The target was the bacterial UPF0102 protein BMS3Bbin14_01621, or possibly one domain of it. Its binding site combined a hydrophobic patch, formed from helix, strand and loop residues, with a rim of acidic side chains and exposed backbone.

Target sequence: MSFFPGKLQKEKARPTGPTGRAGEDAAAAFLLGRGYRIIARNYRRRFGEIDIVAEDGAVLVFVEVKARKTARFGNPFEAVDRRKQRQISRVALDYITRHKEENRPARFDVVAVELKEGAPPRVEMIKDAFEFCG

Starting minibinder, 84 residues: MTFEEKVRKFFERLLKEILEYAREEGIEVPLEEALDFAERLVEEVVANPKYRLMDEPSLRFQLGMLNKIEMTKFVPEVLREQRQ

The predicted pose of the binder on its target:
Amino acid sequence: MSFFPGKLQKEKARPTGPTGRAGEDAAAAFLLGRGYRIIARNYRRRFGEIDIVAEDGAVLVFVEVKARKTARFGNPFEAVDRRKQRQISRVALDYITRHKEENRPARFDVVAVELKEGAPPRVEMIKDAFEFCG
Amino acid sequence: MTFEEKVRKFFERLLKEILEYAREEGIEVPLEEALDFAERLVEEVVANPKYRLMDEPSLRFQLGMLNKIEMTKFVPEVLREQRQ
């Protein structure tokens, strides 16, 4: 096994288009298989985006999807950086306000997806991956 | 640790965010005022039974959200007071 820890892929290279869609589809399928209900995908505001809005029982869950196509992959759960956490938190607050969900329990989850041609996606997940921050 | 102590520790961790937010808005908030702000939030949370019913992840989410909402009101008020 190679000890090359994923330096070949940077966060700025996070895909949109076919790879990003495939990653989100895999994450959505994974969440459904775990008993989540999908409320919305690609909830966008001009100041940011949340990839998936879902429910885990009574809990409202805002999900960040990290998708990679490379054969080598650093730690798939490398922390969402603080700037991204603030962006996601801001969009989550907007969602909560617009949909009057202020009294609902909520959290942030991260789903990491590795896409390999000719193989099923490899999906891993951290519940409660980071705190609300502003 | 009591519920109140847990909540207080949470808001004390967020003091840095209050001070950073104020700096971005061009003001300096005295530490005493930031601590009074945090204590007011502790009192609000302790007084409302909904927070006692939440699991830890949801509680942290809700307290963070409350801090952000109230911080955006607090900082402009400090600025108005300092201009006098």

Every statement about binding here rests on computed structures and outcomes, not on experiment.

The starting binder docked mainly through helix 4. Its Phe61 lay among target Phe62, Ile96, Ala106, Arg107, Phe108 and Phe132, while its Met65, Lys68 and Ile69 covered the adjoining surface around target Leu93 and Phe132. Binder Arg13 and Arg60 formed salt bridges at the rim. This design was initially the current lead.

Lysine in place of Arg13, with valine in place of Gln62, was expected to hurt greatly. Arg13 had paired with target Glu131, and Gln62 had hydrogen-bonded to the backbone of target Glu102 and Arg104. Lysine has less reach and a valine side chain cannot form hydrogen bonds, so either swap might have mattered, but the complex could not be modelled reliably.

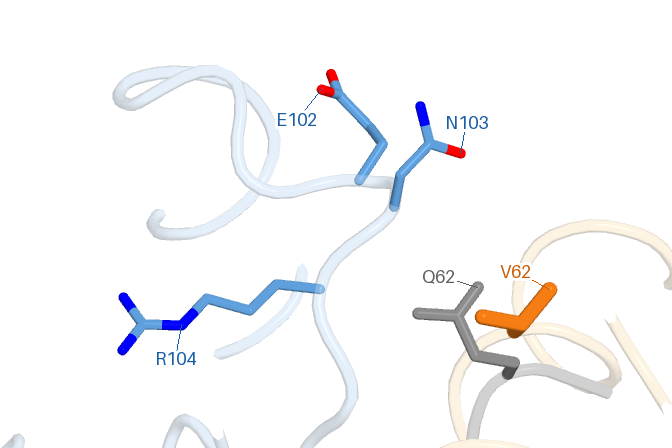
Valine (orange) in place of Gln62 (gray), laid onto the earlier pose near target Glu102, Asn103 and Arg104 (blue). In every panel, a dashed line is a polar contact in that particular model; a bond that most other predictions lack is treated as absent in the text.

A design with asparagine in place of Arg13 and leucine in place of Phe61 was computed to be highly unfavorable. No dependable docking emerged. Neutral asparagine could not keep the salt bridge to target Glu131, and leucine probably filled the hydrophobic patch less completely than the ring had.

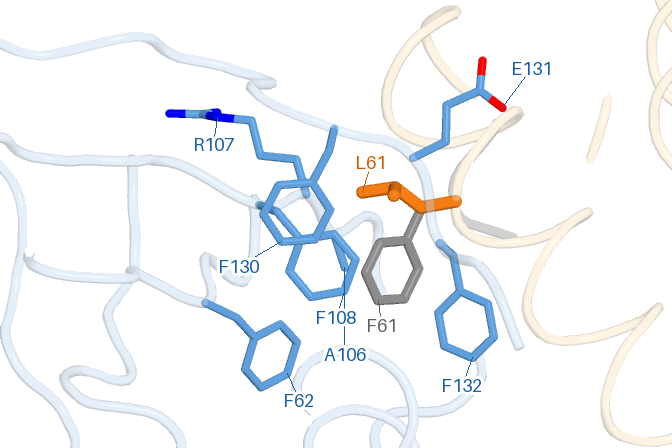
Leucine in place of Phe61, laid onto the earlier pose near target Phe62, Phe108 and Phe132.

Phenylalanine in place of Lys68 was expected to help greatly, and this design became the current lead. The helix 4 lysine had rested against target Phe132 and Gly134. The ring kept both contacts and added target Arg90 and Leu93, suggesting that a broad, nonpolar side chain suited this surface better than a flexible, charged one.

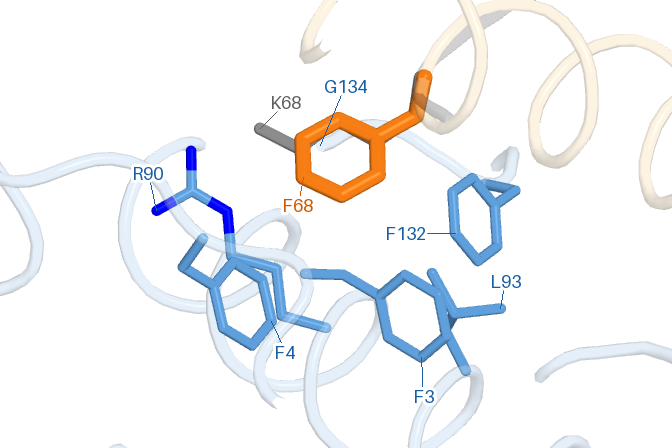
Phenylalanine in place of Lys68 near target Arg90, Leu93, Phe132 and Gly134, with the old binder laid onto the new pose.

Alanine in place of Glu24 and tyrosine in place of Thr72 were together computed to be neutral, so neither was kept. Position 24, on helix 1, made no lasting target contact with either side chain. Thr72, on helix 4, had only grazed target Phe3, and the larger tyrosine found no stable partner.

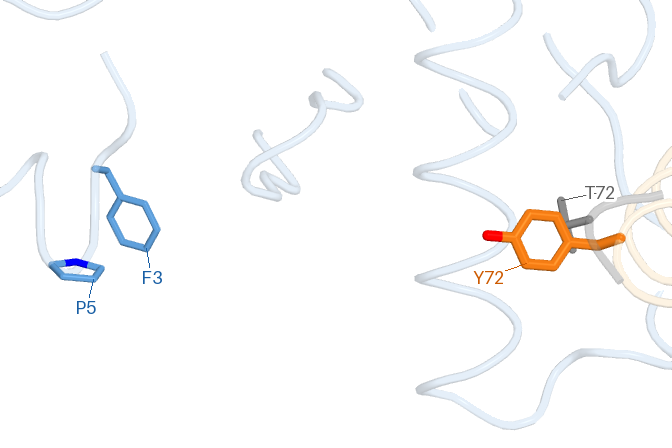
Tyrosine in place of Thr72, near target Phe3 and Pro5.

With histidine in place of Phe10 and aspartate in place of Ile18, the design was computed to be favorable and became the current lead. Both helix 1 positions were marginal: residue 10 brushed target Glu131 before and after, and Asp18 only just reached target Phe3 and Phe4. New packing appeared elsewhere, between binder Tyr21 and target Phe4 and Arg86, and between binder Met71 and target Phe3. The benefit may therefore have been indirect, and could not be assigned to one swap.

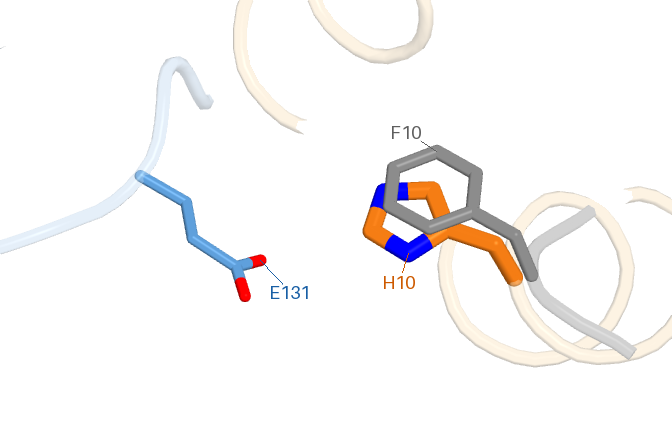
Histidine in place of Phe10, near target Glu131.

Alanine in place of Glu25, combined with valine in place of Phe61, was expected to hurt severely. Position 25 traded a contact with target Lys7 for one with target Phe4. Valine still touched target Ala106 and Phe108 but lost Phe62, Ile96, Arg107 and Phe132. An underfilled core seemed the likelier cause, although the swaps were not tested separately.

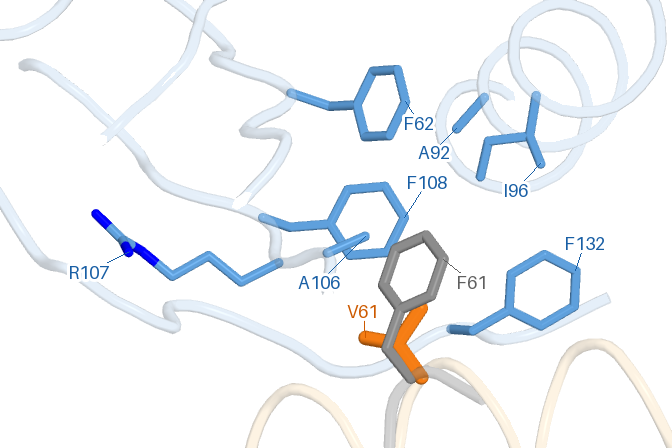
Valine in place of Phe61, with target Phe62, Ile96, Ala106, Phe108 and Phe132.

Glutamate in place of Tyr21 and phenylalanine in place of Met65 were expected to make little difference, and the current lead stood. Tyr21 had lain against target Phe3, Phe4 and Arg86. Glutamate instead touched target Met1, hydrogen-bonded to the Ser2 backbone and formed a salt bridge with Arg86. Binder Phe65 kept methionine's contacts with target Leu93, Ile96 and Phe132 and added Glu102. Gains and losses may have cancelled.

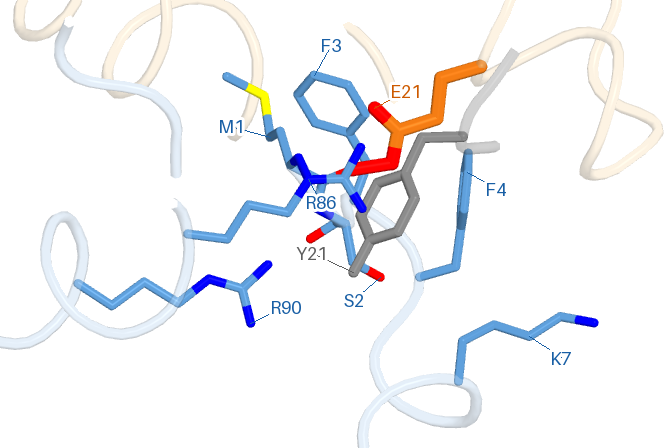
Glutamate in place of Tyr21, near target Met1, Ser2, Phe3, Phe4 and Arg86.

Serine in place of Ala22, together with isoleucine in place of Phe68, was computed to be strongly unfavorable. Position 22 touched target Phe4 either way. Isoleucine retained target Phe3, Phe132 and Gly134 but lost Arg90 and Leu93, plausibly because a short, branched side chain could not span the surface that the ring had covered.

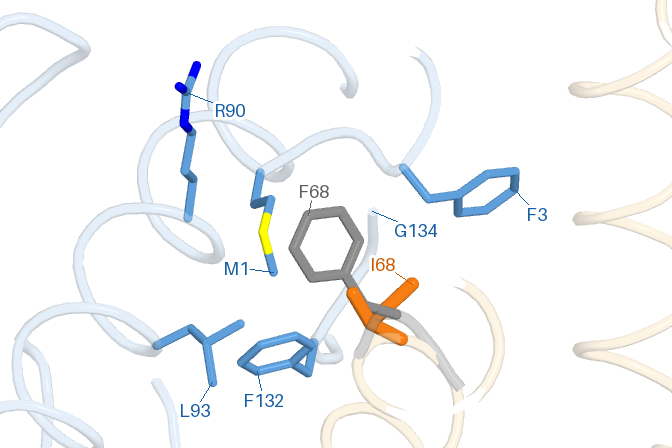
Isoleucine in place of Phe68, with target Phe3, Arg90, Leu93 and Phe132.

Leucine in place of Gly64 was expected to hurt badly. The glycine, on helix 4, had made only glancing contact with target Phe132, and the variant could not be placed with confidence. The helix probably passed too close to the target here to admit a bulky side chain.

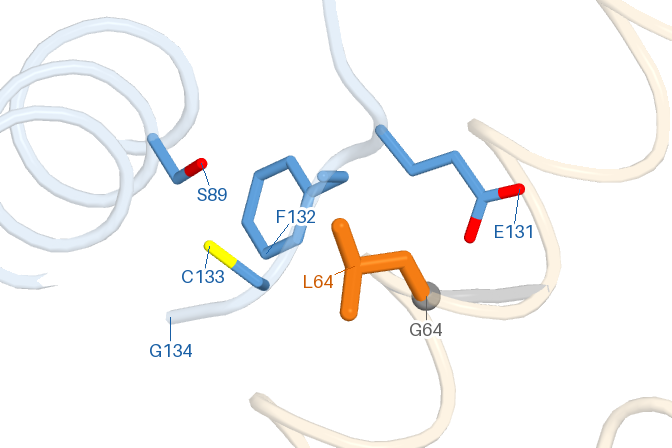
Leucine in place of Gly64, laid onto the earlier pose near target Ser89, Phe132 and Cys133.

For tryptophan in place of Glu24 and phenylalanine in place of Thr72, the computed effect was negligible, and neither was retained. Tryptophan gave up a faint contact with target Lys7, while phenylalanine kept threonine's contact with target Phe3 and added Met1. Extra aromatic bulk at this edge apparently offered little.

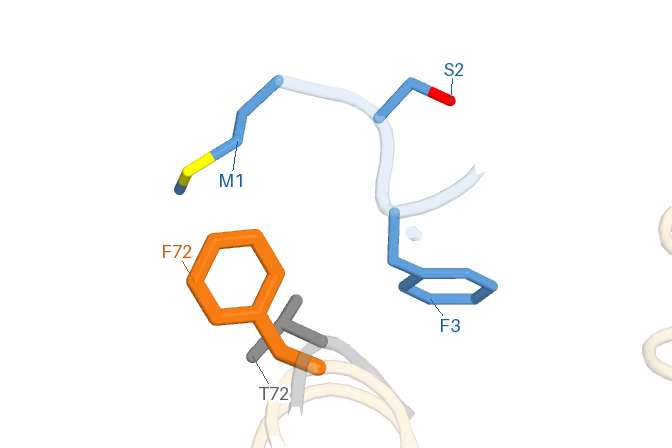
Phenylalanine in place of Thr72, beside target Met1, Ser2 and Phe3.

Valine in place of Asp18 and glutamate in place of Tyr21 were expected to help, and both passed into the current lead. Valine settled against target Phe3, which aspartate had scarcely reached. Glu21 preserved tyrosine's packing with target Phe3 and Phe4 while forming a salt bridge with Arg86, and binder Lys50 gained packing against target Asn103. Nonpolar contact beside a complementary charge offered a reasonable explanation, though neither swap was isolated.

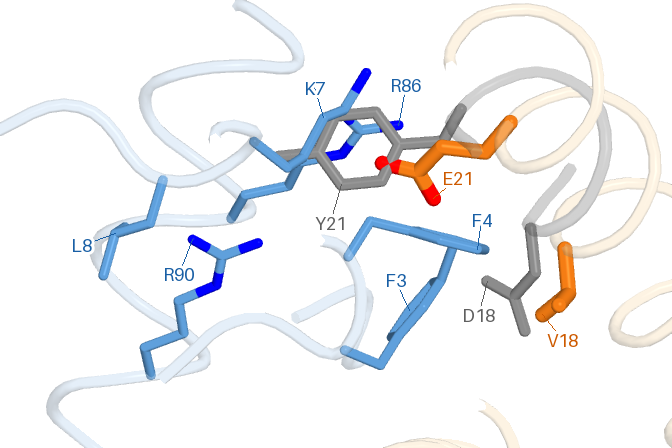
Valine in place of Asp18 and glutamate in place of Tyr21, near target Phe3, Phe4 and Arg86.

Alanine in place of Ser58, with phenylalanine in place of Val75, was computed to be unfavorable. Both positions lay on helix 4. Alanine still touched target Pro105 but lacked the hydroxyl that had bonded to the target Ala106 backbone, and phenylalanine lost valine's contacts with target Phe3 and Phe4. The binder also shifted, and its Ile27, Lys50 and Met71 lost their packing, perhaps because the ring did not fit where valine had.

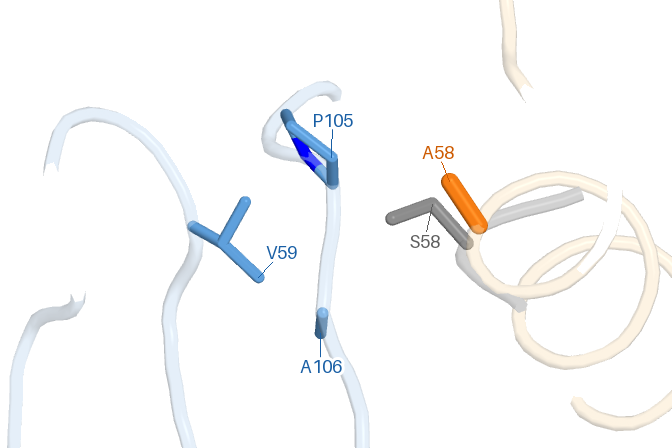
Alanine in place of Ser58, near target Val59, Pro105 and Ala106.

Asparagine in place of Phe68 was expected to hurt greatly. The small polar amide kept target Phe3 and Phe132 but lost Met1, Leu93 and Gly134. Although binder Val18 gained contact with target Phe4, binder Glu21 lost its salt bridge and Lys50 its packing, suggesting that the ring had also steadied other parts of the interface.

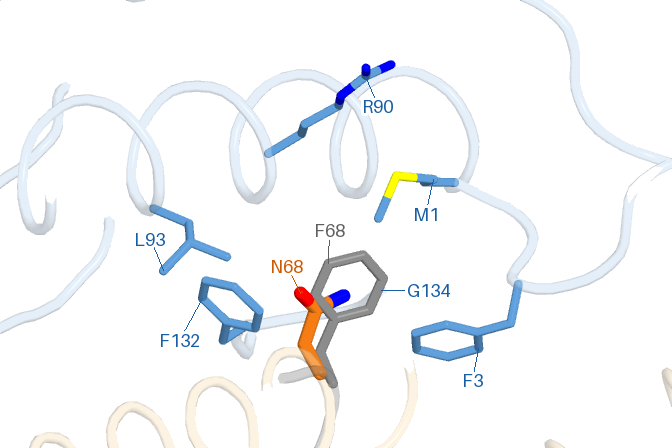
Asparagine in place of Phe68, with target Met1, Phe3, Leu93, Phe132 and Gly134.

The pairing of tryptophan in place of Arg60 and isoleucine in place of Met65 was computed to be very unfavorable. Arginine's salt bridge to target Asp128 disappeared, and tryptophan made no consistent contact in return. Isoleucine held target Leu93 and Phe132 but lost Ile96, probably for lack of reach. Binder Lys50, Ser58 and Ile69 each lost an interaction as well.

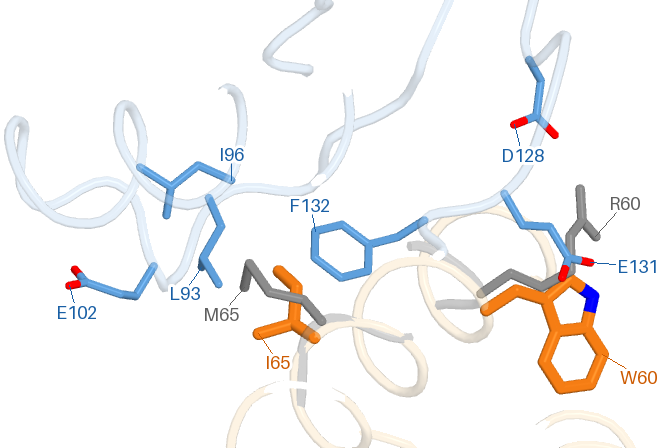
Tryptophan in place of Arg60 and isoleucine in place of Met65, near target Leu93, Ile96, Asp128 and Phe132.

Tryptophan in place of Ile69 was expected to hurt severely. Isoleucine had rested against target Leu93, whereas the indole made no persistent contact, and a new salt bridge between binder Glu24 and target Lys7 did not compensate. Hydrophobicity alone seemed insufficient here without a compact shape.

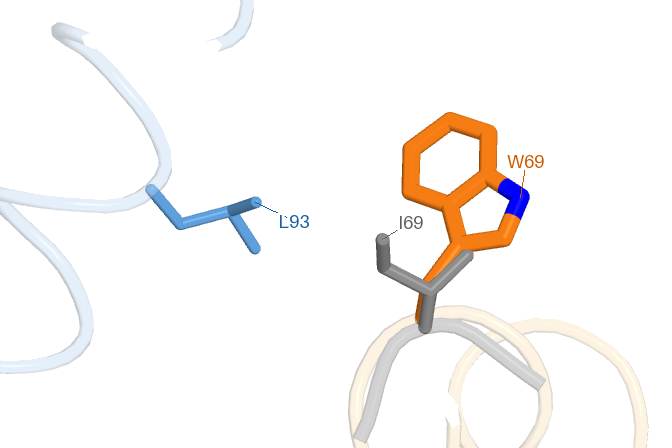
Tryptophan in place of Ile69, beside target Leu93.

With leucine in place of Phe68, the design was computed to be markedly unfavorable. Leucine kept target Leu93 and Phe132 but lost Met1, Phe3 and Gly134, while binder Arg60 gained packing and a salt bridge with target Glu131. Alongside the lysine, isoleucine and asparagine variants, this suggested that the position needed the breadth of a ring as well as nonpolar character.

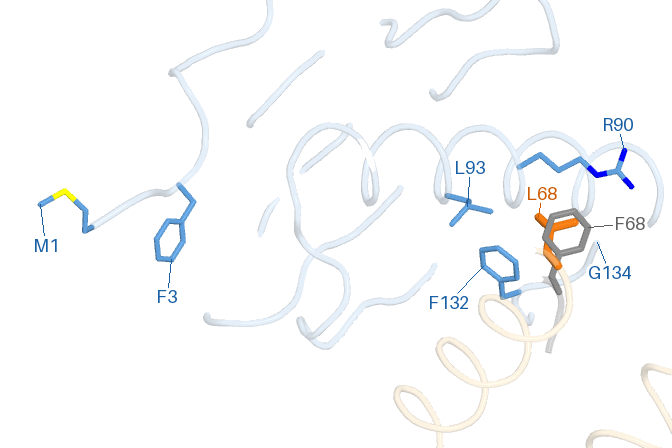
Leucine in place of Phe68, with target Met1, Phe3, Leu93, Phe132 and Gly134.

Threonine in place of Ala22 and tyrosine in place of Phe61 were expected to hurt greatly. No trustworthy arrangement of the complex was obtained, leaving the cause uncertain. Tyrosine may have pushed a hydroxyl into the nonpolar patch around target Phe62 and Phe108, or threonine may have crowded target Phe4, against which alanine had sat.

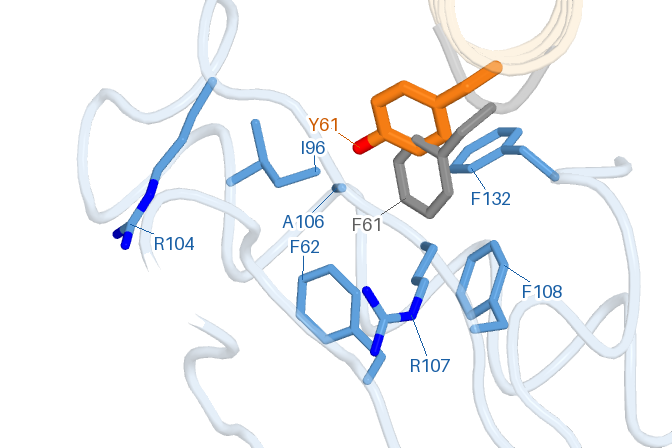
Tyrosine in place of Phe61, with target Phe62, Ile96, Phe108 and Phe132.

Phenylalanine in place of both Gln62 and Met71 was computed to be highly unfavorable. At position 62, the ring touched target Glu102, Arg104, Pro105 and Ala106 but forfeited glutamine's hydrogen bonds to the target backbone. At position 71, contact with target Phe3 vanished, and binder Ile27 and Lys50 also lost packing. Added bulk at either position may have disturbed the fit.

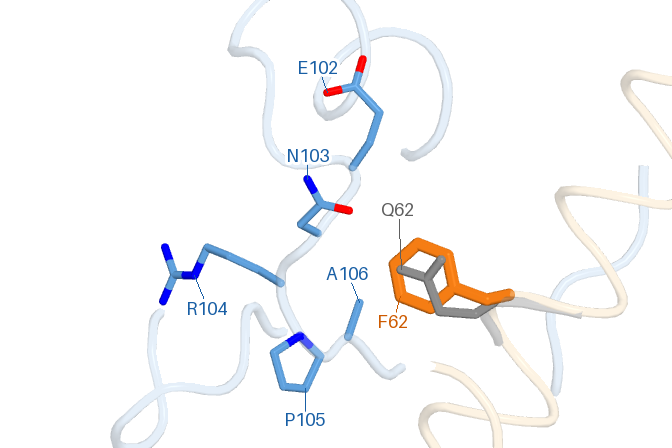
Phenylalanine in place of Gln62, near target Glu102, Arg104, Pro105 and Ala106.

Arginine in place of Lys50, with methionine in place of Gln62, was expected neither to help nor to hurt, and the current lead remained. On helix 3, arginine reproduced lysine's hydrogen bond and packing with target Asn103. Methionine only skimmed target Glu102 and Arg104, implying that glutamine's hydrogen bonds were dispensable, at least in this combination.

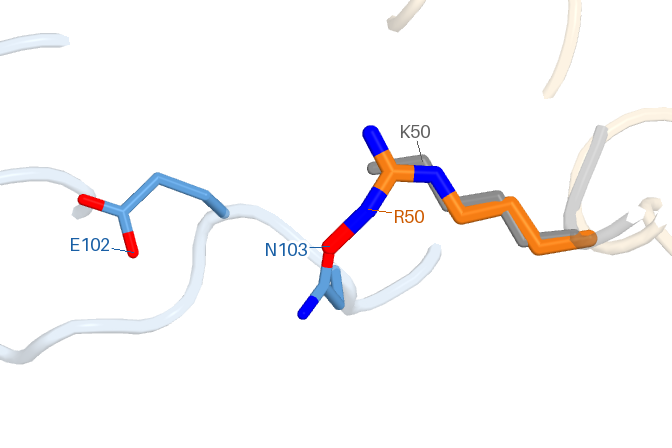
Arginine in place of Lys50, beside target Glu102 and Asn103.

The best design overall carried histidine in place of Phe10, valine in place of Ile18, glutamate in place of Tyr21 and phenylalanine in place of Lys68. It was computed to be far more favorable than the start, with a confidently predicted interface.

Final sequence: MTFEEKVRKHFERLLKEVLEEAREEGIEVPLEEALDFAERLVEEVVANPKYRLMDEPSLRFQLGMLNFIEMTKFVPEVLREQRQ

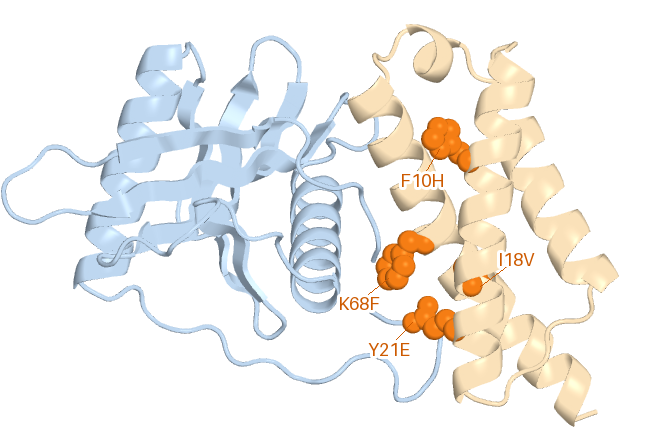
The final complex, with the target pale blue, the binder pale orange and side chains that differ from the start as orange spheres.

Taken together, the predictions favored a binder whose helix 4 presented two phenylalanines: Phe61 in the patch around target Phe62, Ile96 and Phe108, and Phe68 spanning target Phe3, Leu93 and Phe132. Around them, they favored a small Gly64, a far-reaching hydrophobic residue at position 65 and a compact Ile69. Target Phe3 and Phe4 were best covered by modest nonpolar side chains, including binder Val18, Ala22, Met71 and Val75. At the rim, the preferred design matched charges, pairing binder Arg13, Arg60, Glu17 and Glu21 with target Glu131, Asp128, Arg82 and Arg86, respectively, while binder Lys50 and Ser58 supplied hydrogen bonds.

The predictions argued most directly against smaller or nonaromatic residues at binder position 68 and added bulk at positions 64 and 69. From paired swaps, they also disfavored replacing Phe61, even with tyrosine, giving up Arg13 or Arg60, and placing rings at positions 62, 71 or 75.